Mutating an antibody against a YbjN domain-containing protein

The target was a YbjN domain-containing protein: MTSIETVKQYIRHLCADIGVNADDIYNEQTGAWYFVQGSSTIEVFLTAQKNPEQEQQIFIRCMSPLCAIPRDIPKQFMLYKTALAINATYLGYKLTADESRGILCAVTERNIEGMDYTEMINLIRDLGFWAGKLDLFLKKEMLAS

The starting antibody Fv, numbered sequentially along each chain: VH: QVQLVQSGAEVKKPGSSVKVSCKASGGTYTSNQYSWVRQAPGQGLEWMGWIDSHIGVTNYAQKFQGRVIITADESSNTAYMELNSLKSEDTAVYYCAKKSLKKVRLGLSVLTWGLNIWGQGTMVTVSS VL: DIVLTQTPLSLPVSLGDQASISCRSSQSLLDSNGNNSVHWYLQKPGQSPKLLIYKTSKRASGVPDRFSGSGSGTDFTLKISRVEAEDLGVYFCSQQFVDGRVTFGAGTKLELK

Computed backbone of the complex, before any changes:
């Protein structure tokens, strides 16, 4: 059993606890499981990178779409500046631009090594909670400008 | 049980515009996405586009790009589809449709797949 | 773009018959896990479409077990084991892309002989 397989078993366990089949919420093209908390979608997937020693590290990553990136350059600049200020101030997540979808996302990740089931659930639910708060804040901030 | 209620039938002249509304009501939370699908008399289903009413992102079918504008008001749970430069070929029933949420535990929900909530349809007739 | 080709376009049946409707995708829908995203809808005369099958083989809520879906890659099938009068109408296959775009097949009319 690999570390990846353990996380997949955690996902199946979470889905069973909530009364769904994990395959029903998995998208094969994106490699992600899709959850919703409040109005926020949470995309959960595994990704890999190599450390300087060329050893593969596996991360679980959670992403939540927050808002469209405005095409108006002054508004886009204000959004990015606000996102960077949030990243400097708050912990446990970061705001990123997904240019392929034209959206700003909240993101969190961790190395799967040593992660247990409760830690995975908290990672997912904490992001969903903060994405909900961020959605409301960003809408007010962008409208007020 | 969520319902989608659309605005009433319209008769339009060629070259004009139509704006159809779709209000979601009568249940707990559904997805933020509204799809618009039309069906000309005696013909099949044709997807026009969708909006995510929460994040404000749209995606339009290439055939309608430049003529369709899909908007939403999240606070009123209402989406709108506006089709401009109407032609007789635009005579159709226009549907809105959504995915539902499956109620879950631990504060999490999941989306169902496929469009399982449909509005009643809005007949738009374009006649010269 | 993906094109969904349904056959037949018209399927005359007697009540109690088995019926089979084909949907062929212009590109493979299979990914590394072999899962599929073809969906099936029934539209009865004068009604909105209703979802029958999602993700190729999973029945929507309230759909009788006489409906079954199968397939992978480019070839997908909807079967009705014993046609009832309430099953008459037009059947559409459909696919949804990751970015939310949707395509429909042209439809198959299930009608009495």
């Amino acid at each position: 059993m690999t570390s990846i397989e353990t996380v997949k078993q955690y996902i199946r366990h979470l889905c069973a606890d909530i009364g769904v089949n994990a395959d029903d919420i998995y998208n094969e093209q994106t490699g992600a499981w899709y959850f919703v908390q409040g109005s926020s979608t949470i995309e959960v997937f595994l990704t890999a990178q190599k450390n300087p020693e060329q050893e593969q590290q596996i991360f679980i990553r959670c992403m939540s779409p927050l808002c469209a990136i405005p095409r108006d350059i002054p508004k886009q600049f204000m959004l990015y500046k606000t996102a960077l200020a949030i990243n400097a101030t708050y912990l446990g997540y970061k705001l990123t631009a997904d240019e392929s979808r034209g959206i700003l996302c909240a993101v969190t990740e961790r190395n799967i090594e040593g992660m247990d089931y409760t830690e995975m659930i908290n990672l997912i639910r904490d992001l969903g909670f903060w994405a909900g708060k961020l959605d409301l804040f960003l809408k007010k901030e962008m409208l007020a400008s | 049980q969520v319902q989608l209620v659309q605005s009433g039938a319209e008769v339009k002249k060629p070259g004009s515009s139509v704006k159809v509304s779709c209000k979601a009501s009568g249940g707990t939370y559904t997805s933020n996405q509204y799809s618009w699908v039309r069906q000309a008399p005696g013909q099949g289903l044709e997807w026009m586009g969708w909006i995510d009413s929460h994040i404000g992102v749209t995606n339009y079918a290439q055939k309608f790009q430049g003529r369709v504008i899909i908007t939403a008001d999240e606070s009123s749970n209402t989406a709108y589809m506006e089709l401009n430069s109407l032609k007789s070929e635009d005579t159709a029933v226009y549907y809105c449709a959504k995915k539902s949420l499956k109620k879950v535990r631990l504060g999490l929900s999941v989306l169902t797949w496929g469009l399982n909530i449909w509005g009643q349809g809005t007949m738009v007739t374009v006649s010269s | 773009d993906i094109v969904l080709t349904q056959t037949p376009l018209s399927l005359p049946v007697s009540l109690g018959d088995q019926a089979s409707i084909s949907c062929r995708s212009s590109q493979s829908l299979l990914d590394s896990n072999g899962n599929n995203s073809v969906h099936w809808y029934l539209q009865k005369p004068g009604q909105s479409p209703k979802l029958l099958i999602y993700k190729t083989s999973k029945r929507a809520s309230g759909v009788p077990d006489r409906f079954s879906g199968s397939g992978s890659g480019t070839d997908f099938t909807l079967k009705i084991s014993r046609v009832e009068a309430e099953d008459l109408g037009v059947y559409f296959c459909s696919q949804q892309f990751v970015d939310g775009r949707v395509t429909f097949g042209a439809g198959t009319k299930l009608e009495l002989k």

Every structure and binding effect described here was computed, not measured.

The first round changed light aspartate 31 to histidine and light glutamine 96 to glutamate. Asp31 lay against the target's Glu28, while Gln96 had no steady contact. Interaction was predicted to be favoured, and both mutations entered the baseline. His31 only grazed target Gln29, and Glu96 found no lasting partner, so the gain plausibly came from relieving repulsion between two negative side chains.

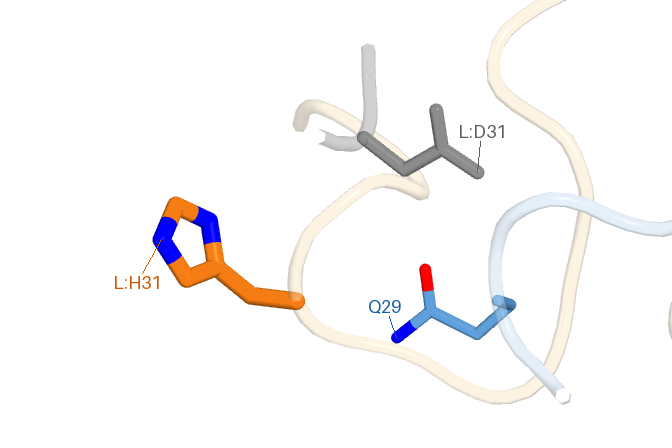
Light aspartate 31 to histidine near target Gln29, with the old side chain gray, the new orange and the target blue. The close-ups each come from a single predicted structure, whose polar contacts are dashed; the description keeps to bonds found in a majority of the models.

Next came heavy leucine 108 to valine, heavy valine 110 to phenylalanine and light serine 32 to asparagine. Leu108 rested on target Phe35 and Gln37, Val110 on target Val20 and Ile25, and Ser32 was free. Predicted engagement waned sharply, and the baseline stood. The complex could not be modelled confidently, but resizing two packed hydrophobic side chains may have spoiled their fit.

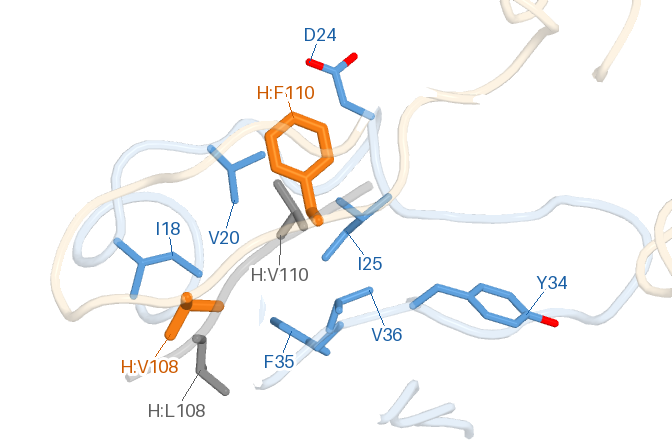
Heavy valine 110 to phenylalanine and leucine 108 to valine near target Val20, Ile25 and Phe35.

Round three changed heavy serine 109 to tyrosine, light serine 32 to alanine and light lysine 58 to asparagine. Ser109 shared a backbone hydrogen bond with target Val36, and Lys58 formed a salt bridge with target Asp24. The variant was predicted to associate less readily and was dropped. Tyr109 kept the bond and added packing, but Asn58 barely reached Asp24, and several hydrogen bonds elsewhere disappeared. Losing the charge pair probably contributed.

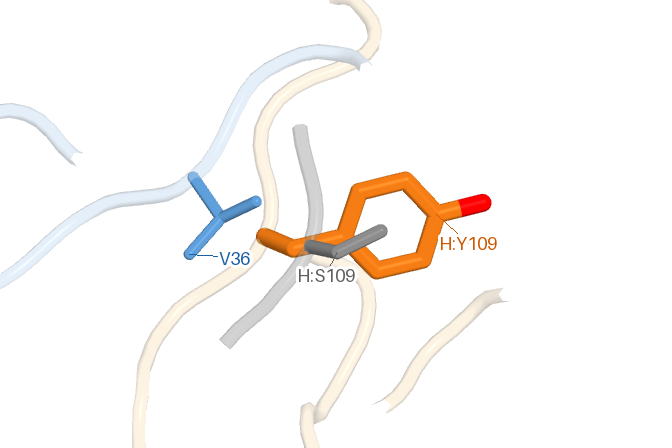
Heavy serine 109 to tyrosine beside target Val36.

Heavy leucine 101 to glycine was then paired with heavy glycine 107 to glutamine. Leu101 leaned on target Val36, and Gly107 skimmed target Val36 and Gln37. The modelled grip loosened greatly, and neither mutation was kept. No reliable pose emerged; lost hydrophobic packing or a loop that needed glycine's flexibility at 107 could be responsible.

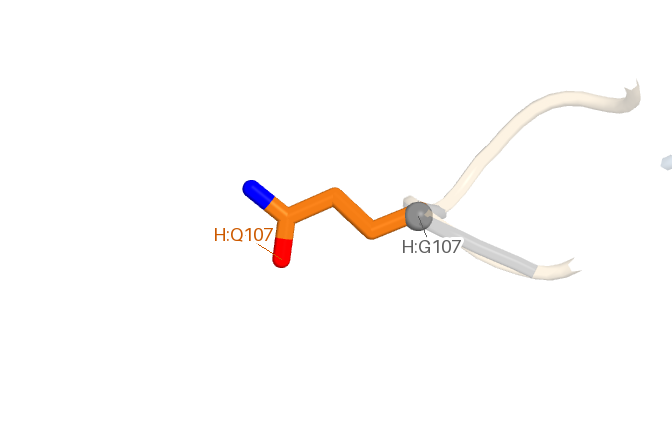
Heavy glycine 107 to glutamine, with no target residue close enough to draw.

Round five changed heavy arginine 105 to lysine and heavy tryptophan 113 to glycine. Arg105 touched target Ile18, while Trp113 lay against target Asp24 and hydrogen-bonded to its backbone. Interaction was predicted to be disfavoured, leaving the baseline unchanged. The pose was uncertain, though replacing a large ring with glycine may have left the loop too mobile.

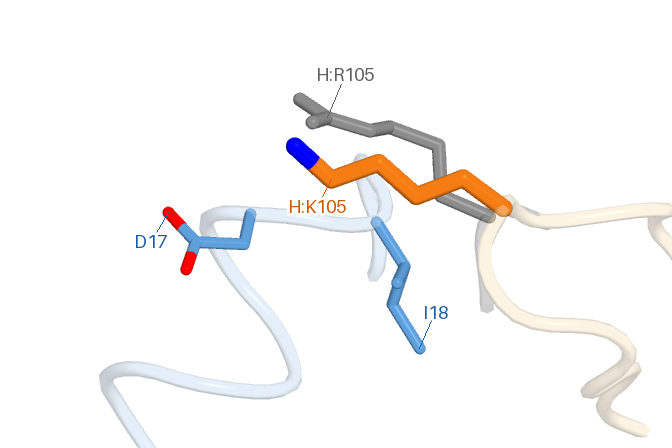
Heavy arginine 105 to lysine near target Asp17 and Ile18.

The next round combined heavy glycine 107 to tyrosine, heavy serine 109 to tryptophan and light leucine 30 to glutamine. Both heavy positions bordered target Val36, and Leu30 brushed target Glu28. Computed engagement fell steeply, and the variant was discarded. Without a trustworthy structure, crowding by two aromatic rings was only a possible explanation.

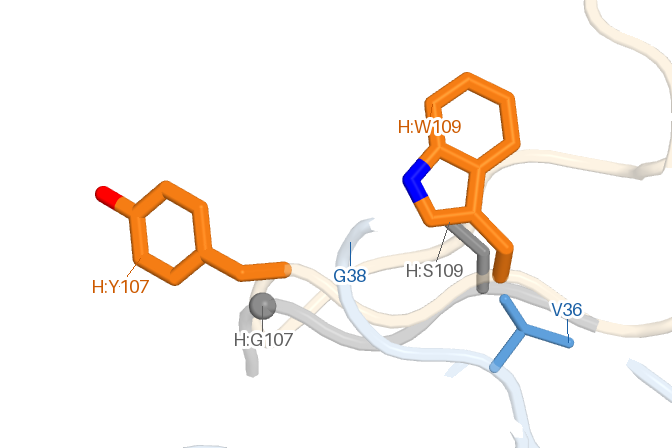
Heavy serine 109 to tryptophan and glycine 107 to tyrosine near target Val36 and Gly38.

Round seven tried heavy glycine 56 to isoleucine and heavy arginine 105 to leucine. Gly56 scarcely met target Ala68, while Arg105 rested on target Ile18. The variant was expected to associate less readily, so the baseline remained. Its placement was too uncertain for contacts to explain why.

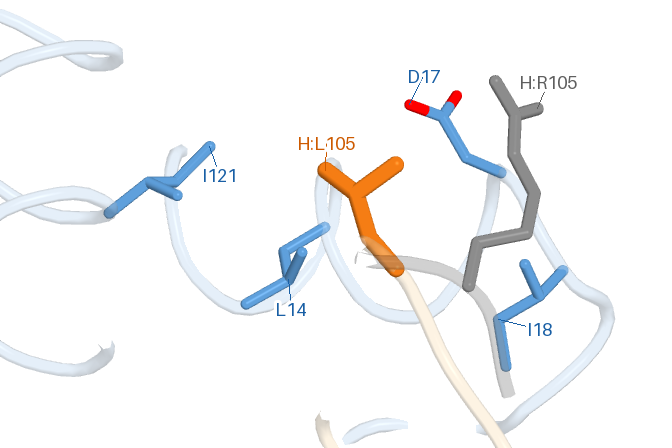
Heavy arginine 105 to leucine near target Leu14, Asp17 and Ile18.

Three heavy mutations followed: threonine 30 to serine, lysine 102 to arginine and arginine 105 to lysine. Thr30 had no steady partner, Lys102 touched target Val20 and bonded to the target's Gly19 backbone, and Arg105 still met Ile18. The predicted grip tightened, and all three were carried forward. Arg102 retained the Gly19 bond, while Lys105 kept its packing and added a hydrogen bond to the target's Asp17 backbone, a possible source of the gain. This also suggested that Gly113 had been the liability in round five.

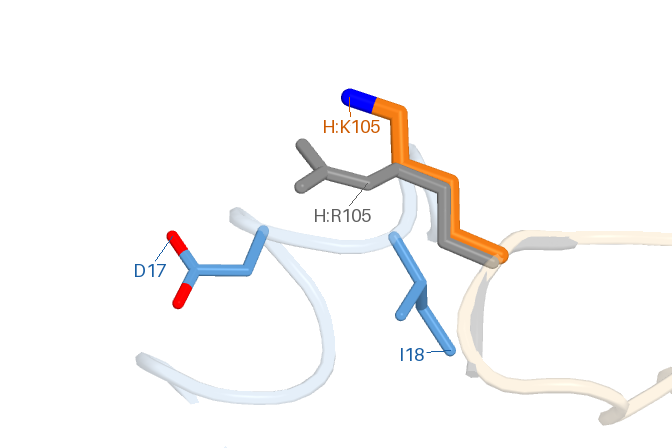
Heavy arginine 105 to lysine beside target Asp17 and Ile18.

Round nine changed heavy valine 57 to alanine and heavy leucine 106 to tyrosine. Val57 contacted target Ala68, and Leu106 lay against target Ile18 and Arg125. Interaction was computed to be disfavoured, and the pair was set aside. Tyr106 hydrogen-bonded to target Asp17 but left Arg125, and Ala57 made only glancing contacts. New polar contacts apparently did not repay the lost packing.

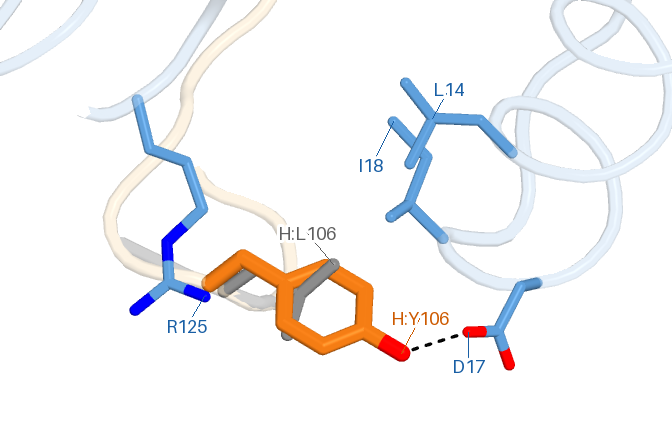
Heavy leucine 106 to tyrosine among target Leu14, Asp17, Ile18 and Arg125.

Then came heavy leucine 111 to proline and light phenylalanine 97 to glycine. The old residues grazed target Asp24 and Gln29, respectively. Predicted engagement intensified, giving a new baseline. Pro111 and heavy Trp113 both settled against target Tyr34, and the backbone of light Glu96 bonded to Gln29. Proline often packs well on aromatic rings and may also have steadied the loop, although its effect was not isolated.

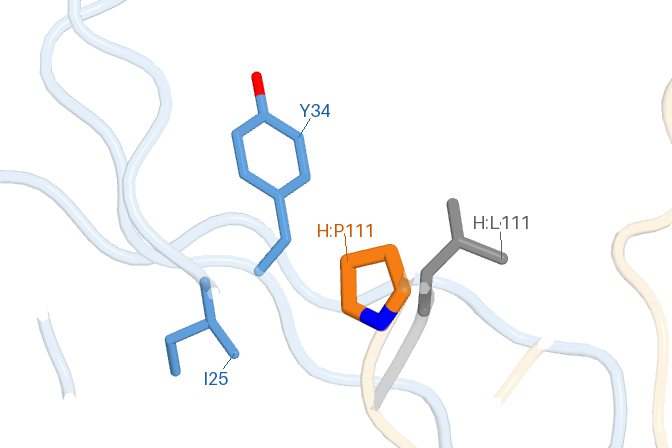
Heavy leucine 111 to proline near target Ile25 and Tyr34.

Round eleven introduced heavy leucine 101 to tyrosine, heavy glycine 107 to tyrosine and light valine 98 to serine. Both heavy residues adjoined target Val36, while Val98 contacted target Gln29 and Thr30. The variant was predicted to associate far less readily and was dropped. Ser98 lost Thr30, and the tyrosines added little contact. These modest changes hardly explained the decline, though every variant replacing Gly107 had fared very poorly.

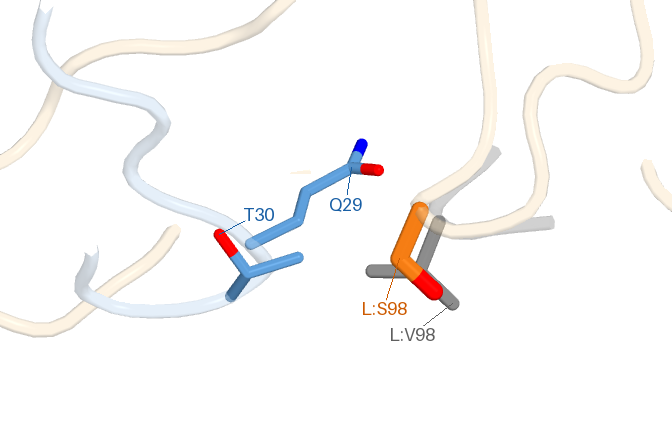
Light valine 98 to serine beside target Gln29 and Thr30.

The following round returned heavy arginine 102 to lysine and changed heavy proline 111 to glutamine. Arg102 bonded to target Gly19, and Pro111 sat on target Tyr34. The modelled grip slackened markedly, so the baseline held. Lys102 preserved the bond, but Gln111 had no steady contact and heavy Trp113 lost target Ile25 and Tyr34, supporting the inference that proline organised this patch.

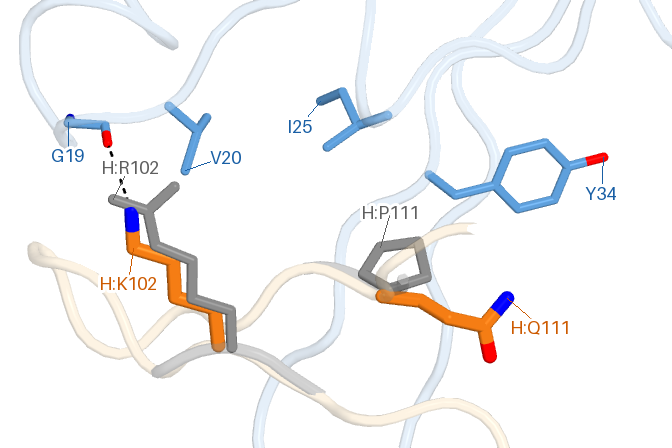
Heavy arginine 102 to lysine and proline 111 to glutamine near target Gly19 and Tyr34.

Round thirteen made three heavy mutations: valine 57 to alanine, tryptophan 113 to serine and asparagine 116 to aspartate. Val57 touched target Ala68, Trp113 contacted target Asp24, Ile25, Asn27 and Tyr34, and Asn116 was free. Interaction was predicted to be strongly disfavoured, and none was retained. No dependable pose was found; a small, flexible residue at 113 was again a suspect.

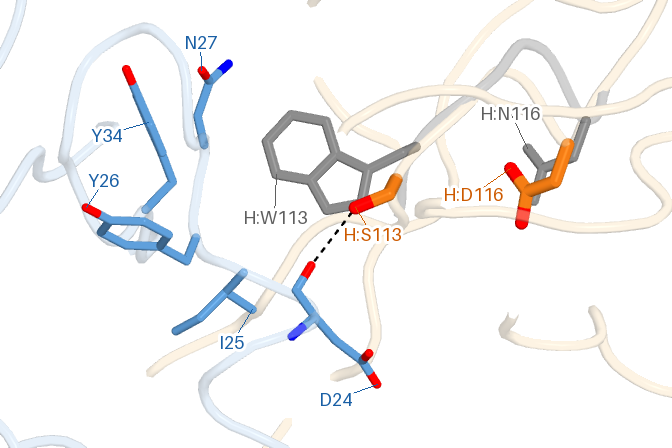
Heavy tryptophan 113 to serine and asparagine 116 to aspartate, with target Asp24, Ile25 and Tyr34.

Another heavy set changed serine 109 to leucine, threonine 112 to leucine and tryptophan 113 to proline. Ser109 held its backbone bond to target Val36, Thr112 had no steady partner, and Trp113 covered the patch around target Ile25. The predicted grip strengthened, and this became the baseline. Leu109 kept the bond and packed against Val36, Leu112 brushed target Ile18 and Ile25, and heavy Val104 gained target Leu14 and Cys15. Pro113 barely reached the target, so added hydrophobic packing and proline's rigidity may have offset the missing tryptophan.

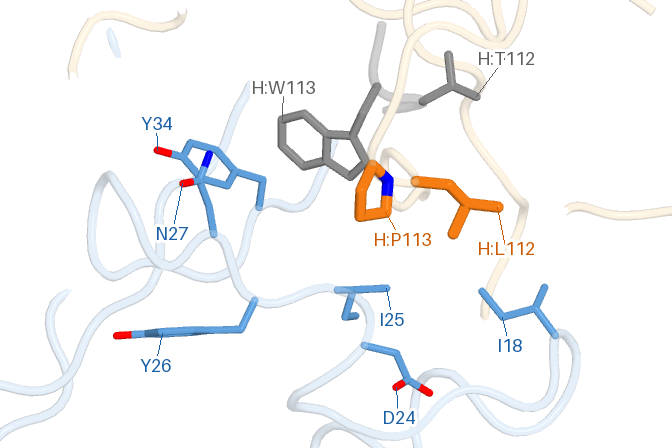
Heavy tryptophan 113 to proline and threonine 112 to leucine near target Ile18, Asp24 and Ile25.

Round fifteen tried heavy lysine 105 to glycine, heavy leucine 112 to glutamine and light histidine 31 to tyrosine. Lys105 now lay on target His13 and Leu14 and formed a salt bridge with target Asp17. Leu112 skimmed target Ile18 and Ile25, and His31 bonded to the target's Glu28 backbone. Computed engagement waned greatly, and the baseline stayed. Tyr31 bonded to target Gln29, but Gly105 only grazed Ile18 and Gln112 lost contact. Losing the salt bridge and nearby packing was the likeliest cause.

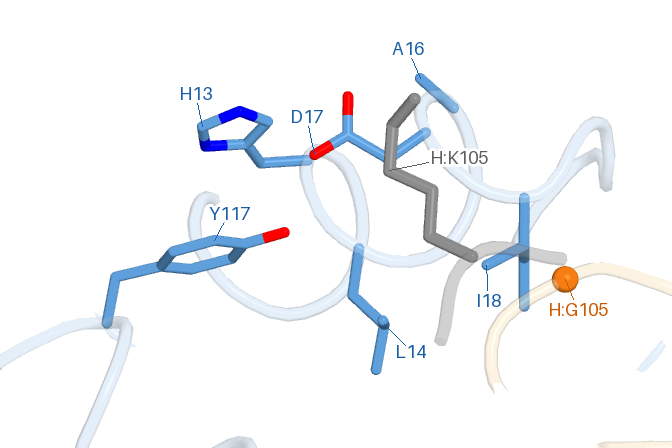
Heavy lysine 105 to glycine near target His13, Leu14 and Asp17.

The best design came from round fourteen and was predicted to bind far better than the start: VH: QVQLVQSGAEVKKPGSSVKVSCKASGGTYSSNQYSWVRQAPGQGLEWMGWIDSHIGVTNYAQKFQGRVIITADESSNTAYMELNSLKSEDTAVYYCAKKSLRKVKLGLLVPLPGLNIWGQGTMVTVSS VL: DIVLTQTPLSLPVSLGDQASISCRSSQSLLHSNGNNSVHWYLQKPGQSPKLLIYKTSKRASGVPDRFSGSGSGTDFTLKISRVEAEDLGVYFCSQEGVDGRVTFGAGTKLELK

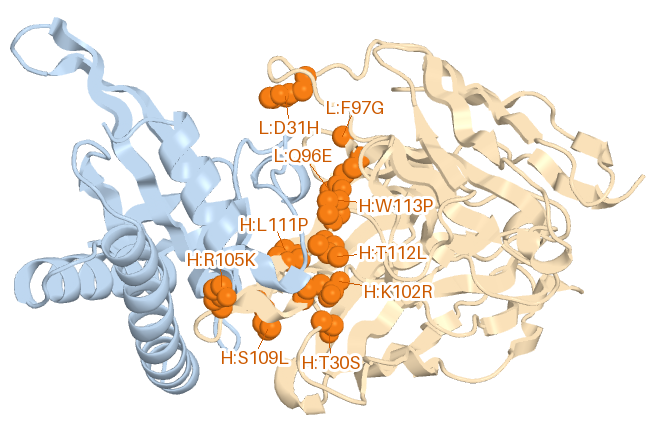
The final complex, with the target pale blue, the antibody pale orange and the mutated side chains as orange spheres.

The predictions favoured an interface carried by the third heavy-chain binding loop. Aliphatic side chains suited it: Val104, Leu106 and Leu108 against the target helices bearing Leu14 and Arg125, and Leu101, Leu109 and Val110 along the target strand at Phe35 and Val36. They also favoured heavy Pro111 on target Tyr34 and heavy Lys105 beside target Asp17. Outside that loop, heavy Ile55 covered target Pro65 to Cys67, and heavy Glu74 paired with target Lys139.

On the light chain, the target's acidic Asp24 and Glu28 were best met by Lys55, Lys58 and neutral hydrogen-bonding residues such as His31. Because mutations came in groups, the cautions remained inferences: avoid negative charge at light 31 and, on the heavy chain, replacing Gly107, putting aromatic rings at 106, 109 or 110, or leaving glycine or serine at 113.